The target is the C-terminal part of a bacterial transcriptional regulatory protein, and the binder is an antibody Fv.

Target: MAPPSLSVFSCDYLTVDYEKRQVLVDGNEVHLTPMEYKLLLLMIANKGKVLTHNYIVKEVWGYSETGDTKTIRVFMANLRRKIEKNIAKPRFILTEIGVGYRFVDE

Starting antibody, heavy chain then light chain, each numbered sequentially from its first residue: VH: EVQLQQSGAELVKPGASVKLSCTASGFLVTDYYTHWVKQRPEKGLEWIGRIDVFERDIKYDPKFQDKATITADTSSNTAYLQLSSLTSEDTAVYYCAGERLNSFDYWGQGTTLTVSS VL: DIQMTQSPASLSASVGETVTITCRASGNVGKYVAWYQQKQGKSPQLLVYNANNLADGVPSRFSGSGSGTQYSLKINSLQPEDFGSYYCQHNYGDETTFGGGTKLEIK

Predicted structure:
């Protein structure tokens, strides 16, 4: 898969260095599992768009049964705990109730 | 760290209603199924129902369909169990539980409800 | 409506013994079976999920097994902290049901 057009994504306190596969929150490195990282990249690549569960399953897990709705919610919650400073008021990953998730960089 | 904090003990009269709360921290109420479970010593654990806030879907055990109402408030990250037309049979400890993947991974501390005349 | 018939209802055992608790489902639950431990005055705690997966932090002396309609929880080399109540649960489909519970007492 080709890298994004930029080597680094930066928004507010979140930095993602694609070449180093490194995620920084306020300059501090946070560890993402391979699947969490893949999910974050998918979200950033589609920033502003509401991604449905079905779309996320297909793009992250392909045809795996382990990528069902409950699994996505667990991975999204884990990702939020690692990159959101206030989980009760998410900065980057918003839940669109009944539809899916949206990444915002405003 | 995920925690479910339940409201305090209640002493209520027969015929009244009560609303119990379960506030999540460490995750959003939209990220898990919130279940409610009743426990009387002689009956063990009884599932009441659950809410899927993300899909706006609520399921009840038929025994509780006319007794219980489960709701949630995303702004306070809180799920609720309302019990109506209370009788002595409703005296129990009530737990909320969070379902991760087909099991109840997280449990509140329980709320004791006593229905006494 | 799938019911879980748990046995025995109570069990006396000594430290160091191996005990087995069983649950029979009234229909196929597709491995969606969990086991919980509840100590007196405390909330239940997850031990086993999906029939045979140990929850995080649970000692390896606990194990789950089974398929179809027959499921078991085994506790090897019983320790003092293992005494309490145990519940099986199915979480198949749109509803869930707990077994009747097993009170494990010190002999």

Everything said below about structures and about how well a design does is computed, from predicted complexes judged where antibody and target meet; nothing here has been measured.

## Trial 1: heavy-chain F54Y

Heavy-chain Phe54 sits in CDR-H2. What happens if its ring gains a hydroxyl group, through the replacement F54Y? The change is predicted to be helpful, and the new design becomes the reference.

In the starting design, Phe54 lies against a broad patch of the target: His53, Arg73, Thr95, Gly98, Val99, Gly100 and Tyr101. Its backbone also hydrogen-bonds with the backbone of the target's Gly98. Tyr54 keeps that backbone bond and still covers Arg73, Thr95, Gly98 and Tyr101. It gives up His53 and Val99, touches Thr69, and its side chain forms a new hydrogen bond to the backbone of Gly100. Nearby, the backbone of heavy-chain Thr30 now bonds to Arg73, heavy-chain Tyr32 reaches Val74, and heavy-chain Glu55 exchanges a salt bridge with Arg73 for a hydrogen bond to Thr69.

A likely reason is that tyrosine keeps the aromatic surface while adding a polar group that the target's backbone can satisfy.

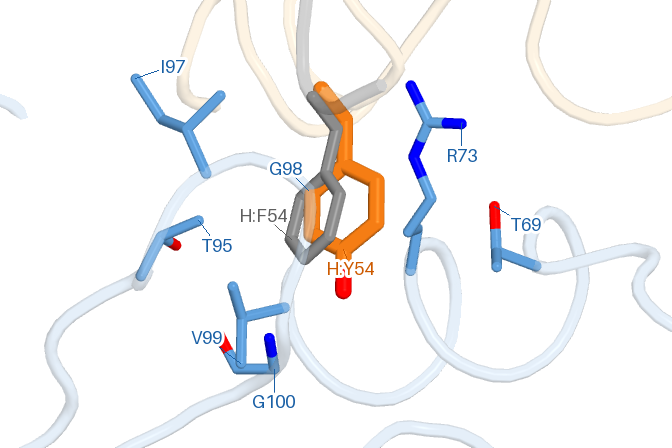
Close-up of heavy-chain F54Y near target residues Thr69, Arg73, Thr95, Ile97, Gly98, Val99 and Gly100, with the old side chain in gray, the new one in orange and the target's residues in blue. Here and below, any dashes link polar atoms that lie close in one sampled model; the discussion ignores those that don't recur across predictions.

## Trial 2: heavy-chain D52Q

Two positions away in the same loop is heavy-chain Asp52. Could glutamine, which is polar but uncharged, do its job through D52Q? This variant scores far below the reference, which stays as it was.

In the reference, Asp52 forms a salt bridge with Arg73 on a helix of the target. For the glutamine variant the model settles on no reliable placement, so its new contacts cannot be read. The loss of charge is still a reasonable suspect: glutamine can hydrogen-bond, but it cannot pair its charge with an arginine because it has none.

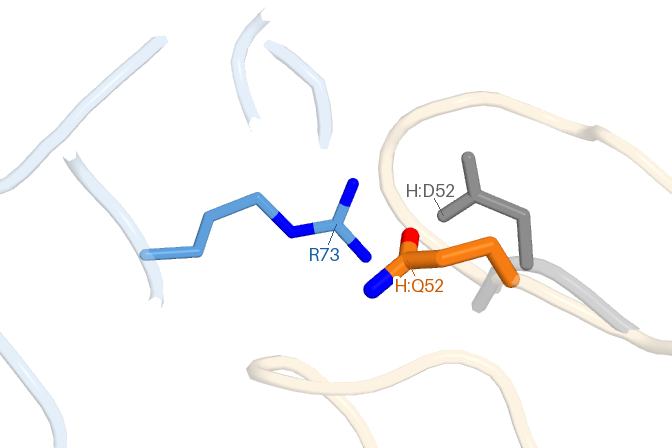
Close-up of heavy-chain D52Q beside target residue Arg73, with the variant laid onto the earlier design's pose.

## Trial 3: heavy-chain R56K, E99D and N102R

Now three heavy-chain positions change together: R56K in CDR-H2, with E99D and N102R in CDR-H3. Two of these keep their charge, while the third introduces a positive one. How does the trio fare? It is expected to reduce affinity strongly, and none of the three is carried forward.

Lys56 still rests against the target's Ile97, as Arg56 did, and Asp99 still makes the salt bridge with Lys70 that Glu99 made. The difference is clearer at position 102. Asn102 had only a marginal contact with Lys70, whereas Arg102 brings a second positive charge close to that lysine. The backbone hydrogen bond from heavy-chain Leu101 to Lys70 also disappears.

Repulsion between Arg102 and Lys70 probably contributes, but this trial alone cannot divide the blame among the three.

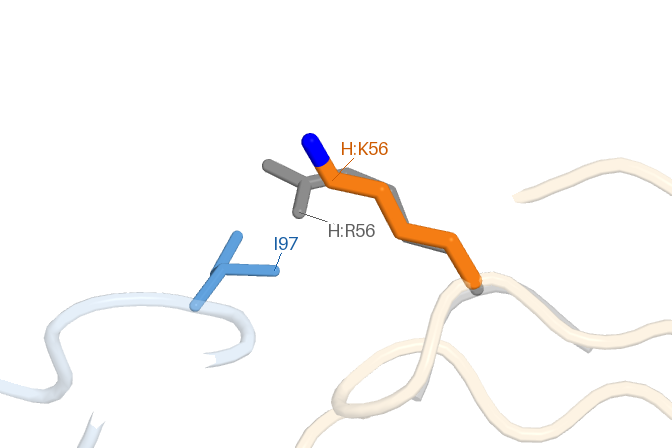
Close-up of heavy-chain R56K near target residue Ile97.

## Trial 4: heavy-chain E99D

What if only E99D is made, shortening the acidic side chain in CDR-H3 and leaving the rest of the reference alone? The variant is predicted to bind worse, though the drop is smaller than the trio's, and Glu99 stays in the reference.

The salt bridge with the target's Lys70 survives the replacement. What goes missing is next door, where the backbone of Leu101 no longer hydrogen-bonds to Lys70. That lost bond may explain the result, which would mean that keeping the charge is not enough if the neighboring loop contacts shift.

The comparison also sheds light on the previous trial: R56K, N102R or the two together seem to add harm beyond that of E99D.

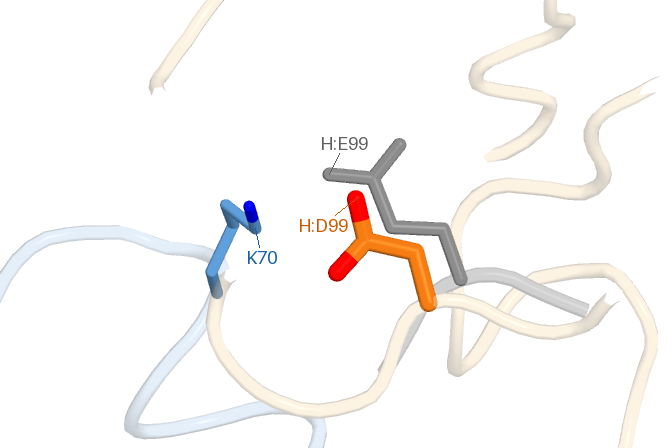
Close-up of heavy-chain E99D near target residue Lys70.

## Trial 5: heavy-chain L101T

Heavy-chain Leu101 is a greasy residue in CDR-H3. Would the smaller, more polar threonine of L101T serve as well? The prediction is strongly against it, with the variant scoring far below an unchanged reference.

Leu101 lies against Lys70 and Val74 on the target's helix, and its backbone hydrogen-bonds to Lys70. With threonine, the model offers no dependable arrangement to compare. One plausible reading is that threonine has too little hydrophobic surface to cover Val74 and the carbon chain of Lys70.

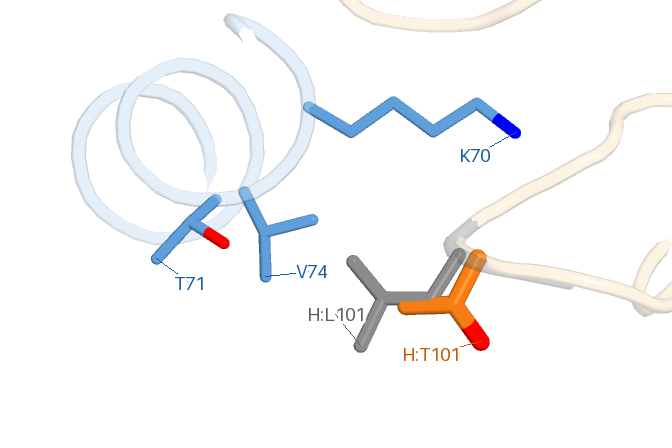
Close-up of heavy-chain L101T near target residues Lys70, Thr71 and Val74.

## Trial 6: heavy-chain E99D with light-chain Y92D and G93D

E99D returns, this time with two replacements in CDR-L3 of the light chain, Y92D and G93D. Do two extra acids change the picture? Together the three are expected to enhance affinity, and all of them enter the reference.

Neither light-chain Tyr92 nor light-chain Gly93 had a lasting contact with the target. Asp92 has none either, but Asp93 forms a salt bridge with Lys70, despite also sitting near the target's Asp68, which shares its negative charge. Heavy-chain Asp99, meanwhile, no longer holds Lys70, and the backbone bond from Leu101 is lost again.

Since E99D alone scored below the same reference, the benefit seems to depend on the light-chain changes. Asp93 is the likelier contributor because it reaches the target, but no trial separates it from Asp92.

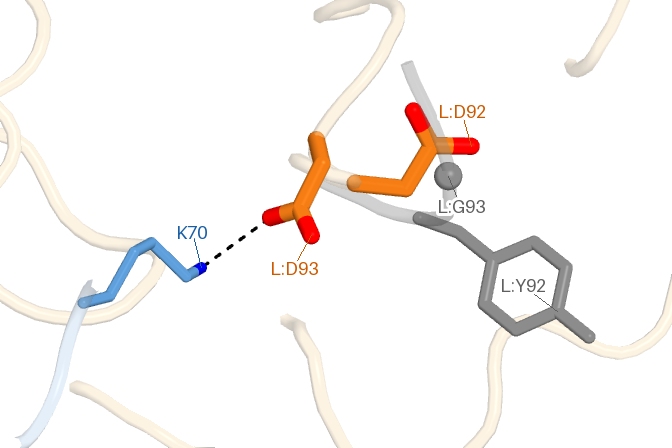
Close-up of light-chain G93D and Y92D near target residue Lys70, with the old binder laid onto the new pose.

## Trial 7: light-chain Y32K

Light-chain Tyr32 belongs to CDR-L1. Does it matter if this aromatic residue becomes a positively charged lysine, Y32K? The replacement is predicted to be harmless, scoring about level with the reference, and it is not adopted.

Neither Tyr32 nor Lys32 makes a lasting contact with the target, which fits the flat result. A few contacts elsewhere do fade: heavy-chain Thr30 against Thr95, the hydrogen bond from heavy-chain Glu55 to Thr69, and the uneasy closeness of light-chain Asp93 to Asp68. Their loss comes with no clear change in the prediction, a reminder that not every listed contact carries equal weight.

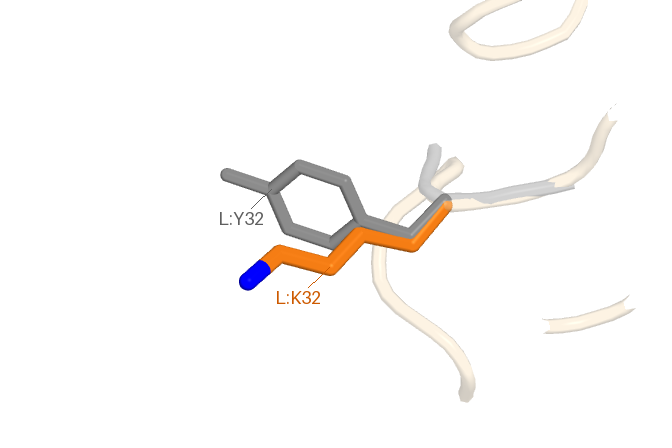
Close-up of light-chain Y32K, where no target residue is close enough to be drawn.

## Trial 8: light-chain D93Y

Light-chain Asp93 now pairs with Lys70. Could a large aromatic ring hold that lysine instead, through D93Y? The variant is predicted to bind much worse, so Asp93 remains.

Tyr93 does touch Lys70, but contact replaces the salt bridge rather than adding to it. Other contacts vanish as well: heavy-chain Val2 with Arg81, heavy-chain Tyr32 with Val74, and the hydrogen bond between heavy-chain Asn102 and Lys70. The missing negative charge is a likely part of the cause, though the wider losses may matter too.

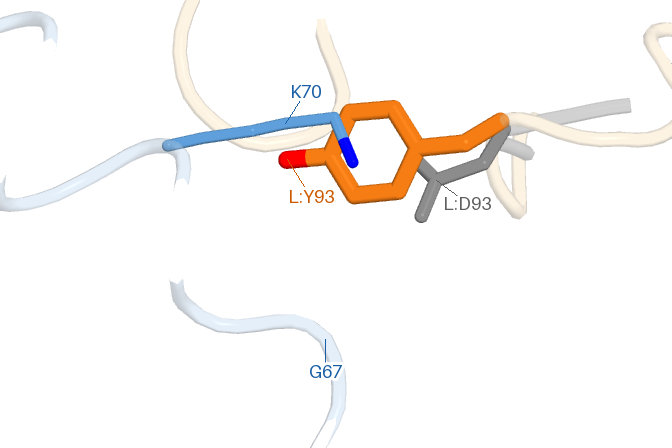
Close-up of light-chain D93Y near target residues Gly67 and Lys70.

## Trial 9: heavy-chain D31L

Heavy-chain Asp31, in CDR-H1, has both a charge and a neighbor to lean on. What if the charge is exchanged for hydrophobic bulk, D31L? The replacement is predicted to be severely harmful, and the reference does not move.

Asp31 rests against the target's Ala77 and forms a salt bridge with Arg80. The leucine variant has no placement firm enough to interpret. Even so, leucine cannot answer Arg80's positive charge, and that probably outweighs any appeal it might have for Ala77.

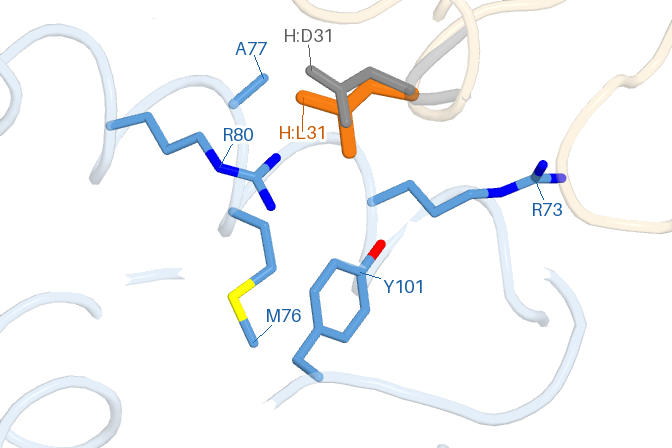
Close-up of heavy-chain D31L near target residues Arg73, Met76, Ala77, Arg80 and Tyr101, with the variant laid onto the earlier design's pose.

## Trial 10: heavy-chain Y32R

Next to it is heavy-chain Tyr32. Can a long, charged arginine take over from the aromatic ring, as in Y32R? It scores far below the reference, and Tyr32 is kept.

Tyr32 covers Val74 and Ala77, two small hydrophobic residues on the target's helix. Arg32 loses both and ends up near Arg81, another positive charge. Heavy-chain Val2 also lets go of Arg81, and Leu101 of Lys70. Repulsion, together with the lost nonpolar contact, offers a sensible explanation.

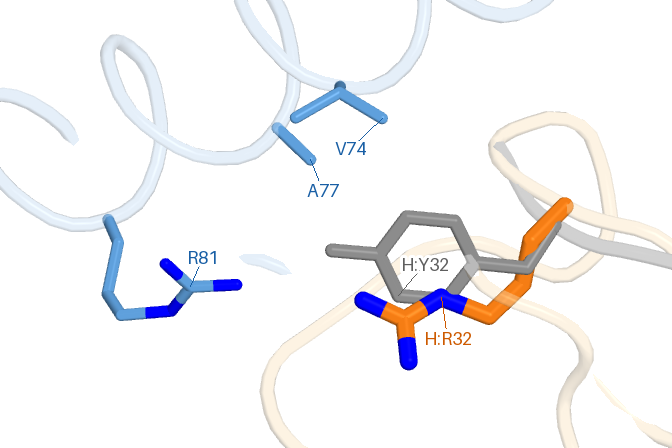
Close-up of heavy-chain Y32R near target residues Val74, Ala77 and Arg81.

## Trial 11: heavy-chain L101R

Threonine has already been tried at heavy-chain position 101. Does a longer side chain do better there, with L101R? This too is expected to reduce affinity by a wide margin, leaving the reference with Leu101.

Leucine's contacts with Lys70 and Val74 disappear, and Arg101 finds no stable partner on the target. Contacts from Val2 to Arg81, Tyr32 to Ala77 and Glu55 to Thr69 are also lost from the heavy chain. Like threonine, arginine is a poor substitute for a hydrophobic side chain, and its positive charge is unlikely to be welcome near Lys70.

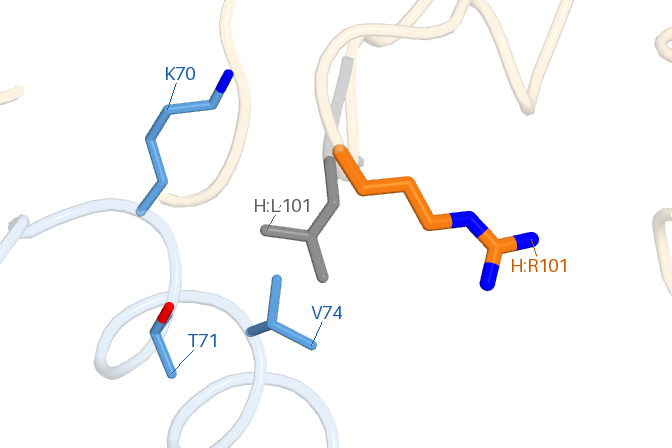
Close-up of heavy-chain L101R near target residues Lys70, Thr71 and Val74.

## Trial 12: light-chain D93L

Tyrosine is one uncharged choice at light-chain position 93. Is leucine, in D93L, a different story? It is predicted to bind far worse than the reference, and Asp93 stays again.

Leu93 touches Lys70 but cannot form the salt bridge. Heavy-chain Tyr33 gains contact with Arg73, including a hydrogen bond, while the backbone bond from Thr30 to Arg73 is lost. Those gains evidently do not compensate. With an aromatic and an aliphatic side chain both falling far short, the acid's charge looks like the feature that matters.

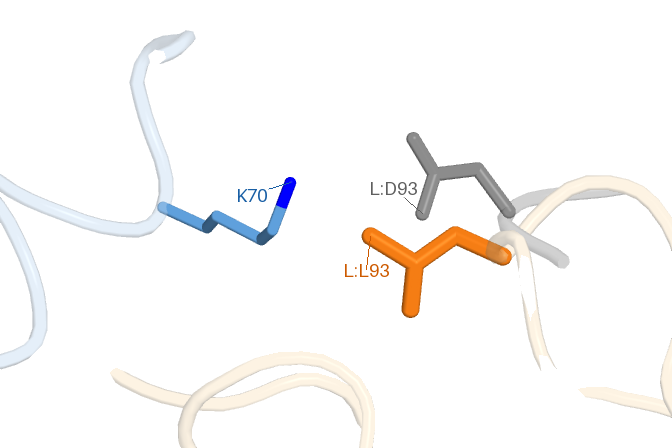
Close-up of light-chain D93L near target residue Lys70.

## Trial 13: heavy-chain G26L, F27Y and D31G

Three replacements reshape CDR-H1 at once: G26L, F27Y and D31G on the heavy chain. Can the loop absorb them? The combination is predicted to be strongly harmful, and the reference keeps its original loop.

Gly26 had a backbone hydrogen bond to Arg81, while Leu26 only grazes Arg81 and Ile87. Phe27 was already a marginal contact, and Tyr27 is no better. Gly31 loses both the salt bridge with Arg80 and the contact with Ala77. Heavy-chain Leu28 shifts from Ile87 toward Pro90, and heavy-chain Asn77 gains contact with Ala88, but Val2 and the backbone of Thr30 lose their hold on Arg81 and Arg73.

Losing Asp31's charge is a likely contributor, since D31L also did very badly. The shares of G26L and F27Y remain unknown.

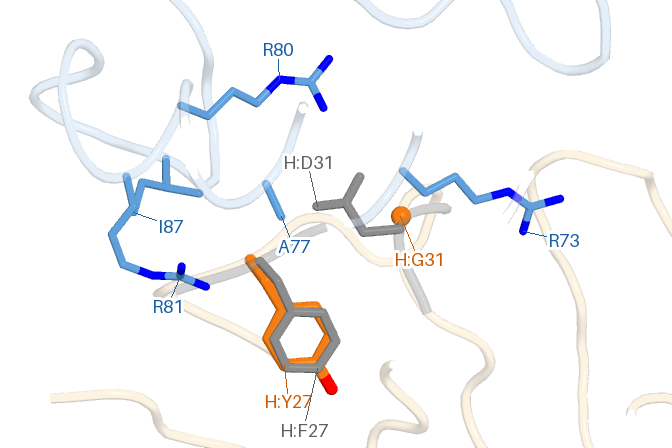
Close-up of heavy-chain D31G and F27Y near target residues Arg73, Ala77, Arg80, Arg81 and Ile87.

## Trial 14: heavy-chain T30D

If acids suit this basic surface, should heavy-chain Thr30 in CDR-H1 become one too, through T30D? The variant scores below the reference, a plain drop rather than a collapse, and Thr30 is retained.

On paper the contacts look good. Asp30 keeps its backbone hydrogen bond to Arg73, stays against Thr95 and Ile97, and adds a hydrogen bond to Thr95. The only listed loss is Glu55's bond to Thr69, which also vanished in the harmless light-chain Y32K trial. The contacts therefore do not explain this result.

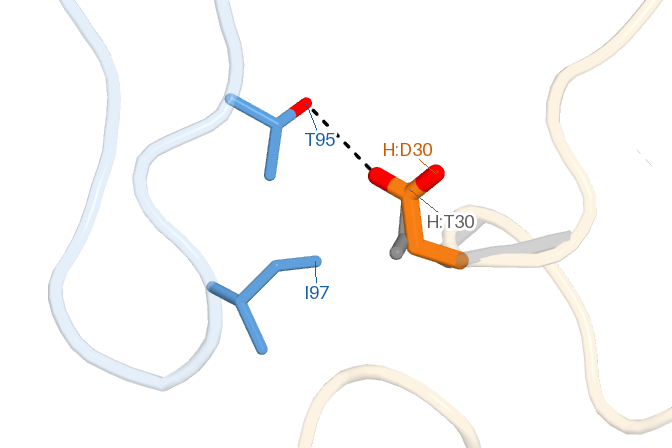
Close-up of heavy-chain T30D near target residues Thr95 and Ile97.

## Trial 15: heavy-chain Y33P

Heavy-chain Tyr33, also in CDR-H1, rests against Lys70. What does Y33P do, removing the ring and putting a compact proline in its place? It is predicted to bind better than the reference, and so it is carried forward.

Pro33 gives up Lys70 and only brushes Arg73. Elsewhere, the side chain of heavy-chain Arg56 gains a hydrogen bond to the backbone of Ile97, and light-chain Asp93 is no longer crowded by Asp68. The new Arg56 bond may help, but the contacts give only a partial account of why losing the tyrosine pays off.

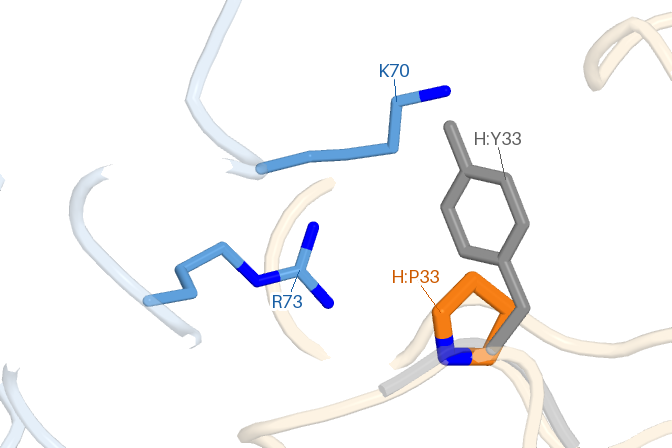
Close-up of heavy-chain Y33P near target residues Lys70 and Arg73.

## The final design

The overall best is the design from this last trial. It carries F54Y, E99D and Y33P on the heavy chain, with Y92D and G93D on the light chain, and is predicted to bind far better than the starting antibody.

Final antibody, heavy chain then light chain: VH: EVQLQQSGAELVKPGASVKLSCTASGFLVTDYPTHWVKQRPEKGLEWIGRIDVYERDIKYDPKFQDKATITADTSSNTAYLQLSSLTSEDTAVYYCAGDRLNSFDYWGQGTTLTVSS VL: DIQMTQSPASLSASVGETVTITCRASGNVGKYVAWYQQKQGKSPQLLVYNANNLADGVPSRFSGSGSGTQYSLKINSLQPEDFGSYYCQHNDDDETTFGGGTKLEIK

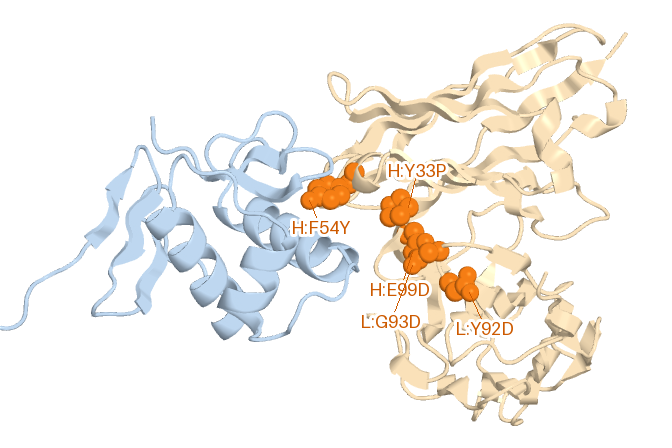
The whole final complex, with the target in pale blue, the binder in pale orange and the side chains that differ from the start shown as orange spheres.

## What this target wants from a binder

The target presents a helix rich in positive charge, with small nonpolar spots between the charges, beside a strand and loop with accessible backbone. The predictions favor acids placed opposite particular basic residues: heavy-chain Asp52 for Arg73, heavy-chain Asp31 for Arg80 and light-chain Asp93 for Lys70. Uncharged replacements at these three positions all fall far short.

Between the charges, they favor nonpolar or aromatic cover, with heavy-chain Leu101 over Lys70 and Val74, and heavy-chain Tyr32 over Val74 and Ala77. At heavy-chain position 54, tyrosine is preferred to phenylalanine, combining a ring with a hydrogen bond to the target's backbone.

What they advise against is added positive charge facing the helix. Arginine does badly at heavy-chain positions 32 and 101, and probably at 102, though that one was tried only in company. Extra acid is no cure-all either, as T30D shows. Heavy-chain position 33 favors proline over tyrosine for reasons only partly visible, and light-chain position 32 appears tolerant. Heavy-chain position 99 stays open: aspartate looked worse than glutamate on its own, yet it belongs to the best design, where glutamate was never tested again.